The target is a LexA family protein from Neokomagataea.

Target sequence: MTSYKGDRTTGFASPAAEACEGPVDLIAVLDLTRPQRYPMRVTGQSLESRGVRDGDIVIVDTALPLQAGRLVIACLNETLTLATVTRDQKGWWLQAATPGVPPRQLSSQEEIMLWGIVDGLVRLDP
Starting binder: SALMMYRVIRKVLKEKAKEDPKYAKYLKEFEKMYKDSRENGESDKEWELKALTFAKKTPGPLPVIQ

The predicted pose of the binder on its target:
Amino acid sequence: MTSYKGDRTTGFASPAAEACEGPVDLIAVLDLTRPQRYPMRVTGQSLESRGVRDGDIVIVDTALPLQAGRLVIACLNETLTLATVTRDQKGWWLQAATPGVPPRQLSSQEEIMLWGIVDGLVRLDP
Amino acid sequence: SALMMYRVIRKVLKEKAKEDPKYAKYLKEFEKMYKDSRENGESDKEWELKALTFAKKTPGPLPVIQ
């Protein structure tokens, strides 16, 4: 066991044992010490076809650049909502998971705030 | 916007304070934080990071609807 325990480049030589395969640190795995990353609890079932279930924890990152096809967290009418984002010739569009909500162009809506990109998922009850 | 993030988190804290009085102090602290932020001219991005950092200190994650 070396004094390098916790240095990822050297592993835990000690590892050790501690080891390079030492205790899992979920905060580090999910990068949650960064102020722009935040865990949110999902309610509802509209995006089960995208693999998101009621009760899941999603990790939002508010600093990632927008990417077409990604899941995002948006504030719609003062409610935090999971949505997907797409791009076409007119710009970026947001499709909320909530049934009956029409797609909305991000550039034309003052009531829509994009909080960030979903960049992680934790499921405690598979 | 800064105002929208404030309203969303404040709403969650108000609902939690109805069930558990210890959230009343978090609510007051958050409201003061926002007031100070606007009076001091803090940018929206700076406020948003502070708001999320504050939310991490309170018990329980924010809910999001799918």

Everything below, the structures as well as the effects on binding, comes from a structure prediction model rather than from experiments, and real binding may differ.

The starting binder is the first current lead. What happens if its first helix takes R to K at position 7, while the strand near its end takes P to D at position 63? By the model, this version is less likely to bind, so the current lead stays. The contacts hardly explain it. K7 still packs against the target's E78 and keeps the salt bridge, as expected when one positive side chain replaces another. D63, like P63, only grazes the target's R41 and L80. Nearby, the backbones of V64 and Q66 each lose a hydrogen bond, to the target's T43 and S46, while A55 gains one to Y38.

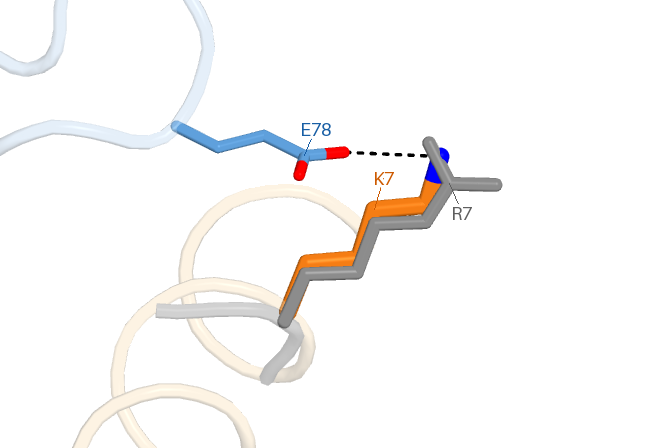
R to K at position 7, with the old side chain in gray, the new one in orange and the target's E78 in blue. In every panel, a dashed line is a polar contact in that particular model; the text counts only contacts that most of the models share.

Does D at position 63 fare differently beside another partner, T to S at position 53 in the third helix? The step brings a predicted loss, and the current lead is unchanged. T53 and P63 both sit at the edge of the interface, T53 lightly touching the target's P35 and P63 lightly touching R41 and L80. The model gives no placement of the new side chains that can be trusted, so the contacts offer no reason.

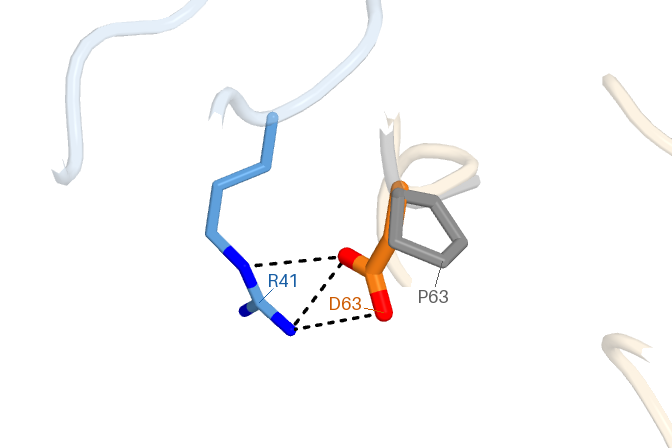
P to D at position 63, shown with the target's R41.

What if two greasy residues turn polar, L to Q at position 52 in the third helix and V to T at position 64 in the closing strand? Predicted binding is weaker, and neither substitution is kept. L52 had packed on the target's Y38 and W115, but Q52 turns to T62, with packing and a hydrogen bond. V64 had lain against M40, V42, I73, L80, T81 and L82 while its backbone paired with R41 and T43; T64 keeps only packing on T43. Polar side chains probably suit these greasy surroundings less well, though the step can't say which substitution costs more.

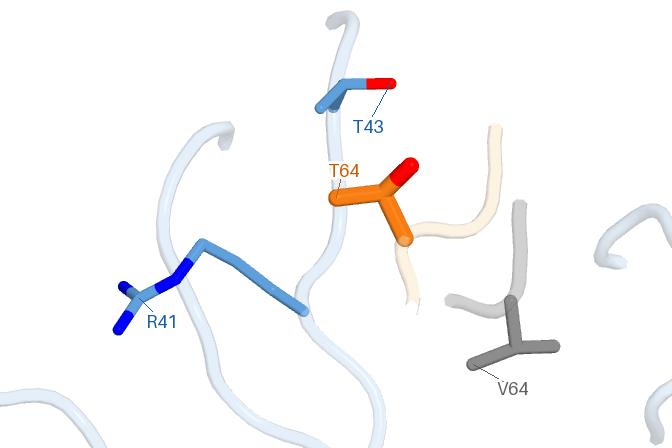
V to T at position 64, with the old binder laid onto the new pose, beside the target's R41 and T43.

How does the current lead take three substitutions at once: R to Y at position 7, P to K at position 63 and Q to A at position 66, the binder's last residue? It becomes less likely to bind, by the model, and stays as it was. R7 had a salt bridge with the target's E78. Q66 had packed on V42, G44, Q45, L47, V52 and L82, with side-chain hydrogen bonds to the backbone of G44, L47 and V52. No dependable pose shows what replaces these contacts. One likely cost is that tyrosine lacks the positive charge that suited E78.

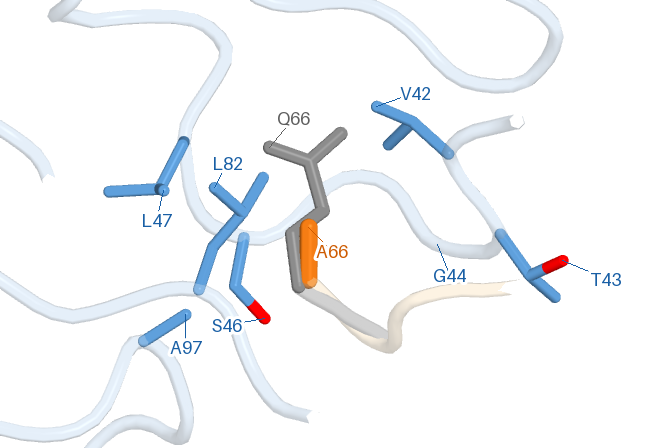
Q to A at position 66, shown with the target's V42, T43, G44, S46, L47, L82 and A97.

Can the start of the binder change, with S to N at position 1 and M to K at position 4, while V becomes I at position 64? The model predicts a loss here too, and the current lead carries on. S1 had only brushed the target's M113, whereas M4 had packed on C75, E111 and M113. The new contacts can't be read with any confidence. Lysine's charge is probably a poor match for C75 and M113, even with the acidic E111 close by, but the step doesn't separate that from the change at 64.

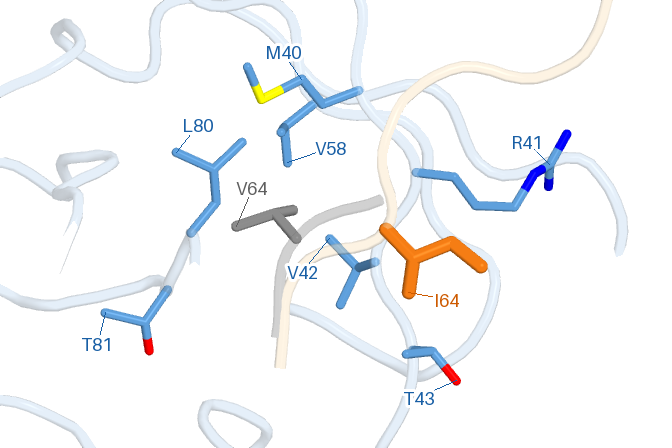
V to I at position 64, shown with the target's M40, R41, V42, T43, V58, L80 and T81.

What do three neighbors in the closing strand do when L becomes F at position 62, P becomes K at position 63 and I becomes L at position 65? Together they weaken predicted binding, so none is carried forward. F62 keeps its packing on the target's Y38 and its backbone pairing with R41, but loses L80 and a backbone hydrogen bond to Y38. K63 still makes only light contact, now reaching T43 as well as R41 and L80. L65 holds on to everything I65 had: T79, and pairing with L80 and L82. Phenylalanine's larger ring may simply fit less well than leucine.

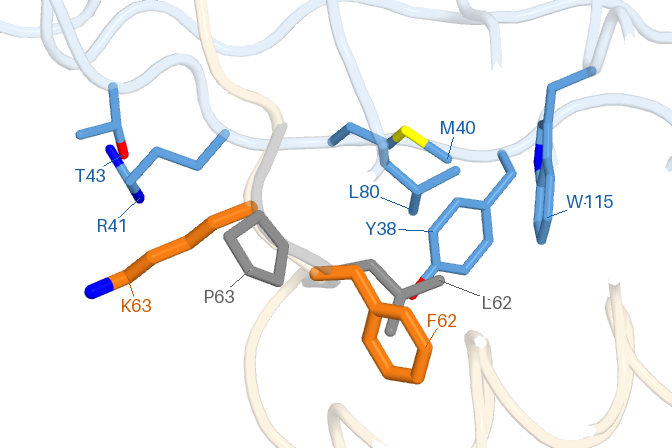
L to F at position 62 and P to K at position 63, shown with the target's Y38, M40, R41, T43, L80 and W115.

Would charges at the binder's end help, with I to E at position 65 and Q to R at position 66? This version is less likely to bind, by the model, and the current lead remains. E65 repeats I65's contacts, packing on the target's T79 and pairing with L80 and L82. R66 is another matter: it packs on Q45 and S46 but gives up V42, G44, L47, V52 and L82, along with the hydrogen bonds Q66 had made. Arginine's bulk and charge probably suit this spot less well than glutamine does.

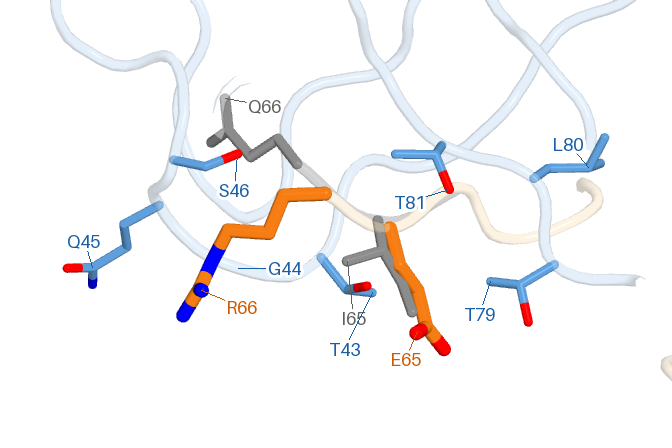
Q to R at position 66 and I to E at position 65, shown with the target's T43, G44, Q45, S46, T79, L80 and T81.

Is a smaller side chain enough at position 64, where V becomes A, if R also becomes H at position 7? The prediction is a loss, and the current lead keeps both original residues. The modelled pose is too uncertain to compare contacts. Before the step, V64 filled a greasy patch of the target made of M40, V42, I73, L80 and L82, and R7 held E78. Alanine offers less greasy surface than valine, which may be part of the cost.

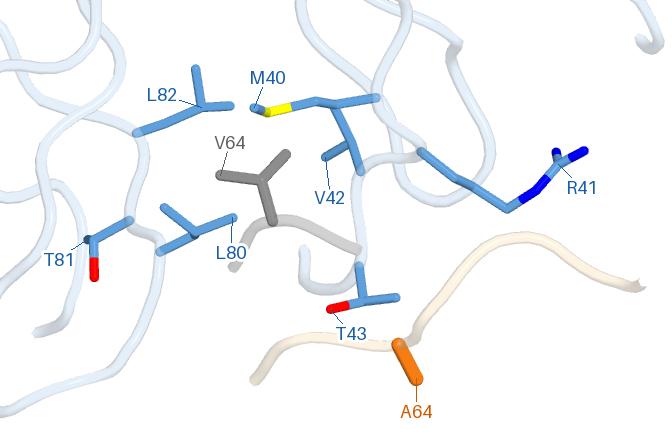
V to A at position 64, with the variant laid onto the earlier design's pose, beside the target's M40, R41, V42, T43, L80, T81 and L82.

What follows from L to N at position 52 and A to I at position 55, both in the third helix, together with L to E at position 62 in the strand? Predicted binding becomes much weaker, and the current lead is untouched. All three original residues had packed on the target's Y38, with L52 also on W115 and L62 also on L80. Where the new ones go is unclear. A polar side chain and a charged one in place of two leucines probably sit badly beside these residues, but the three effects can't be told apart.

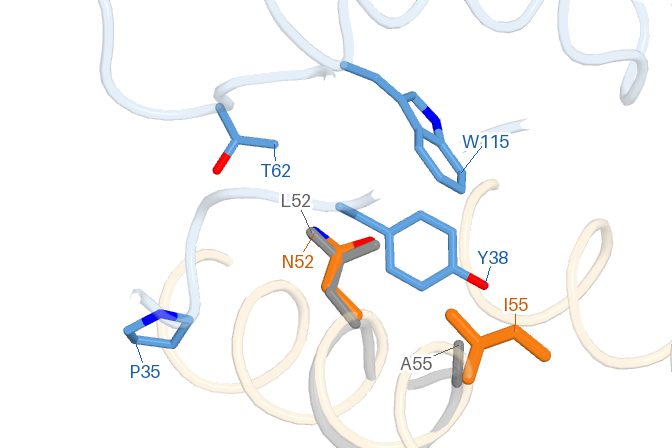
L to N at position 52 and A to I at position 55, with the variant laid onto the earlier design's pose, beside the target's P35, Y38, T62 and W115.

Can the strand accept a proline, with V to P at position 64 and I to L at position 65? Not to its benefit: the model expects weaker binding, and the current lead holds. P64 merely skims the target's R41 and L80. L65 takes over most of V64's old role, packing on M40, V42, I73, L80 and L82 and pairing with R41 and T43, but T79 is given up. L62 loses its pairing with R41 as well. Proline has no backbone N–H, so it is likely a poor choice for a strand that relies on backbone hydrogen bonds.

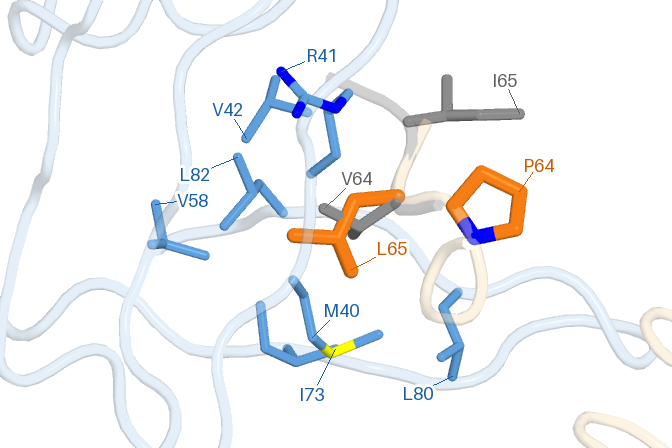
I to L at position 65 and V to P at position 64, shown with the target's M40, R41, V42, V58, I73, L80 and L82.

How much can be trimmed away, with A to G at position 55 and Q to G at position 66? This version is far more likely to bind, by the model, and becomes the current lead with both glycines. The contacts don't explain so large a gain. G55 no longer packs on the target's Y38, and G66 loses all the side-chain contacts of Q66, though its backbone still pairs with T43 and now with S46. Elsewhere T53 gains Y38, and P61 gains P39 and I57, while L62 loses Y38. Which glycine matters more is left open.

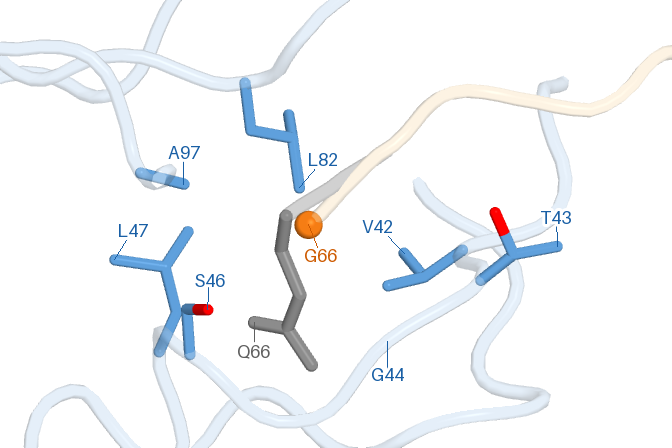
Q to G at position 66, shown with the target's V42, T43, G44, S46, L47, L82 and A97.

With both glycines in place, what do L to F at position 52, L to I at position 62 and V to E at position 64 do? They make binding much less likely, by the model, and the current lead stays. L52 had packed on the target's Y38 and W115, L62 had paired with R41 through its backbone, and V64 had kept its full set of greasy contacts. The new arrangement can't be placed reliably. Glutamate's negative charge is probably unwelcome among M40, V42, I73, L80 and L82, though it did not act alone.

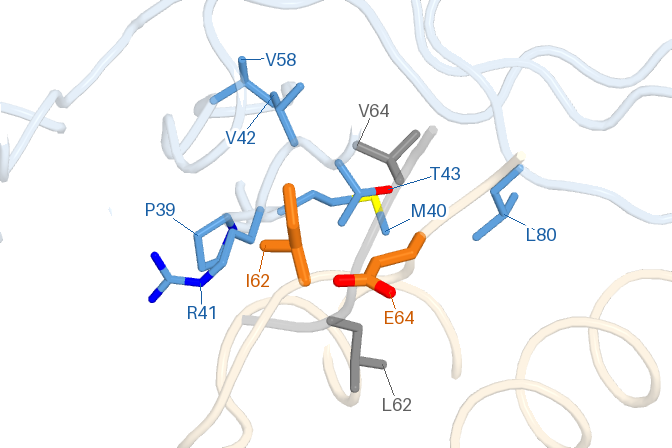
V to E at position 64 and L to I at position 62, with the variant laid onto the earlier design's pose, beside the target's P39, M40, R41, V42, T43, V58 and L80.

What if the side chains stay greasy but change shape, with P to I at position 61 and V to I at position 64? There is a large predicted loss, and neither isoleucine is kept. P61 had packed on the target's P39, M40, R41 and I57, just ahead of the strand. No trustworthy new contacts show what went wrong. Isoleucine is a little larger than valine, so crowding at 64 is one possibility.

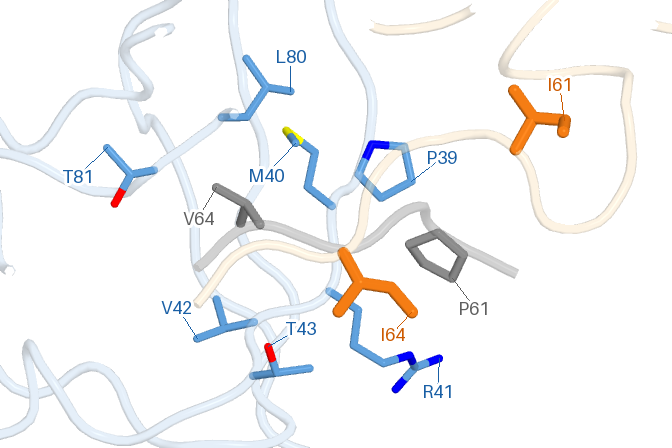
V to I at position 64 and P to I at position 61, shown with the target's P39, M40, R41, V42, T43, L80 and T81.

Does the current lead tolerate V to T at position 8, L to E at position 52 and G to A at position 66? Predicted binding drops sharply, and all three are set aside. V8 had packed on the target's E78, L80 and W115, and L52 on Y38 and W115, while G66 had paired with T43 and S46. The outcome is clearer than the pose, which is unreliable. A charged glutamate is probably a bad exchange for leucine beside two aromatic residues.

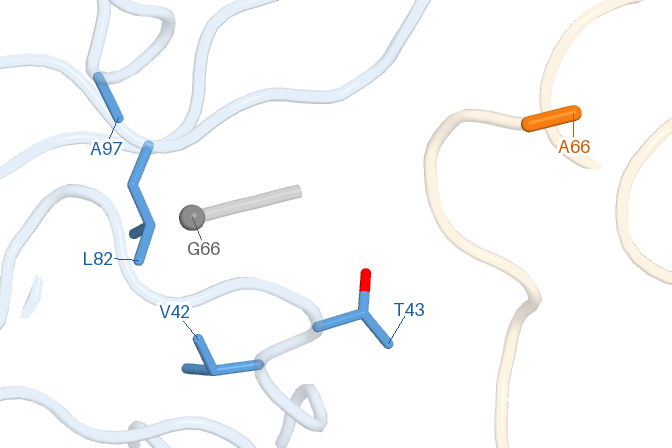
G to A at position 66, with the variant laid onto the earlier design's pose, beside the target's V42, T43, L82 and A97.

How about K to T at position 11, L to H at position 49 and V to N at position 64? By the model, the result is far less likely to bind, and the current lead goes on unchanged. K11's side chain had a hydrogen bond to the backbone of the target's E78, and L49 had lightly touched P35, Q36 and T62. The model can't say with confidence what the replacements touch. Polar asparagine is likely a poor stand-in for V64 on its greasy patch, but the other two may share the blame.

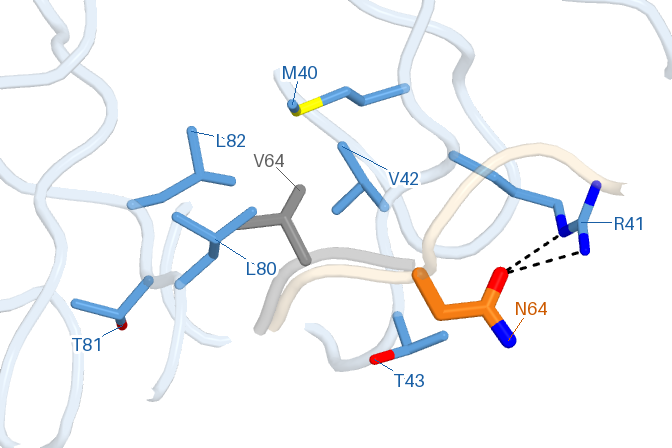
V to N at position 64, shown with the target's M40, R41, V42, T43, L80, T81 and L82.

What if glutamine returns, G to Q at position 66, along with R to K at position 7 and P to L at position 59? Predicted binding is stronger, and all three substitutions join the current lead. Q66 again packs on the target's V42, G44, V52 and L82, with side-chain hydrogen bonds to the backbone of G44 and V52. K7 packs on E78, which R7 had only grazed in the previous lead, and L59 lightly touches Y38. M4 also gains W115, and K11 gains a hydrogen bond to T79. Glutamine's polar side chain probably suits the exposed backbone here, but the gain belongs to the three together.

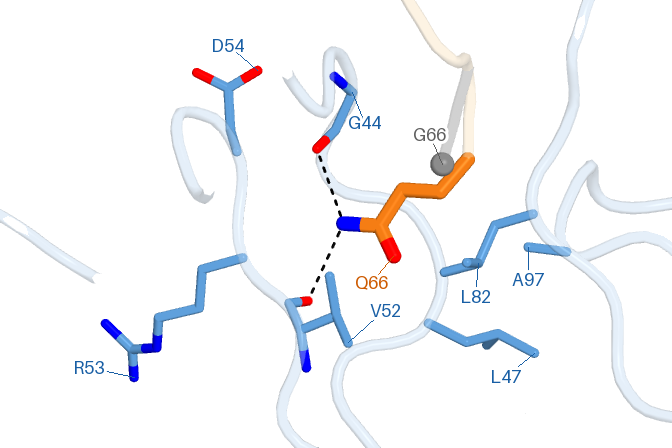
G to Q at position 66, shown with the target's G44, L47, V52, R53, D54, L82 and A97.

That current lead is the best design overall, and its predicted binding is far stronger than the starting binder's. With Q66 restored, it differs from the start only in K7, G55 and L59.

Final binder: SALMMYKVIRKVLKEKAKEDPKYAKYLKEFEKMYKDSRENGESDKEWELKALTFGKKTLGPLPVIQ

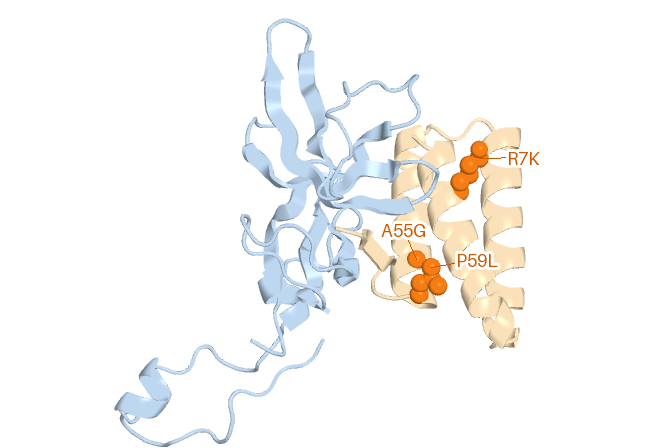
The whole complex, with the target in pale blue, the binder in pale orange and the side chains that differ from the start as orange spheres.

So what does this target want? The predictions favor a closing strand that pairs with the target's backbone from P39 to T43 and from L80 to L82, with V64 at its center. Valine there meets a greasy patch, and every replacement tried, whether larger, smaller, polar, charged or proline, came with a loss, though always alongside other substitutions. Leucine is likewise favored at 62 and 52, near Y38 and W115, where polar, charged and aromatic substitutes all sat in losing combinations. P63 is best left alone: both D and K there came with losses.

At position 66, glutamine is the favored end point, with its polar side chain reaching the backbone of G44 and V52. Glycine also appeared in a successful step, whereas alanine and arginine appeared only in losing ones. Position 7 favors a positive side chain facing E78. Lysine's record is mixed, however, since it featured in one loss and one gain. Glycine at 55 has been present in every improved design, but it was never tested alone, so its value is likely rather than proven. Greasy residues at 4 and 8, and lysine at 11, also look worth keeping. Above all, the predictions advise against putting charge or extra polarity on the greasy center of this interface.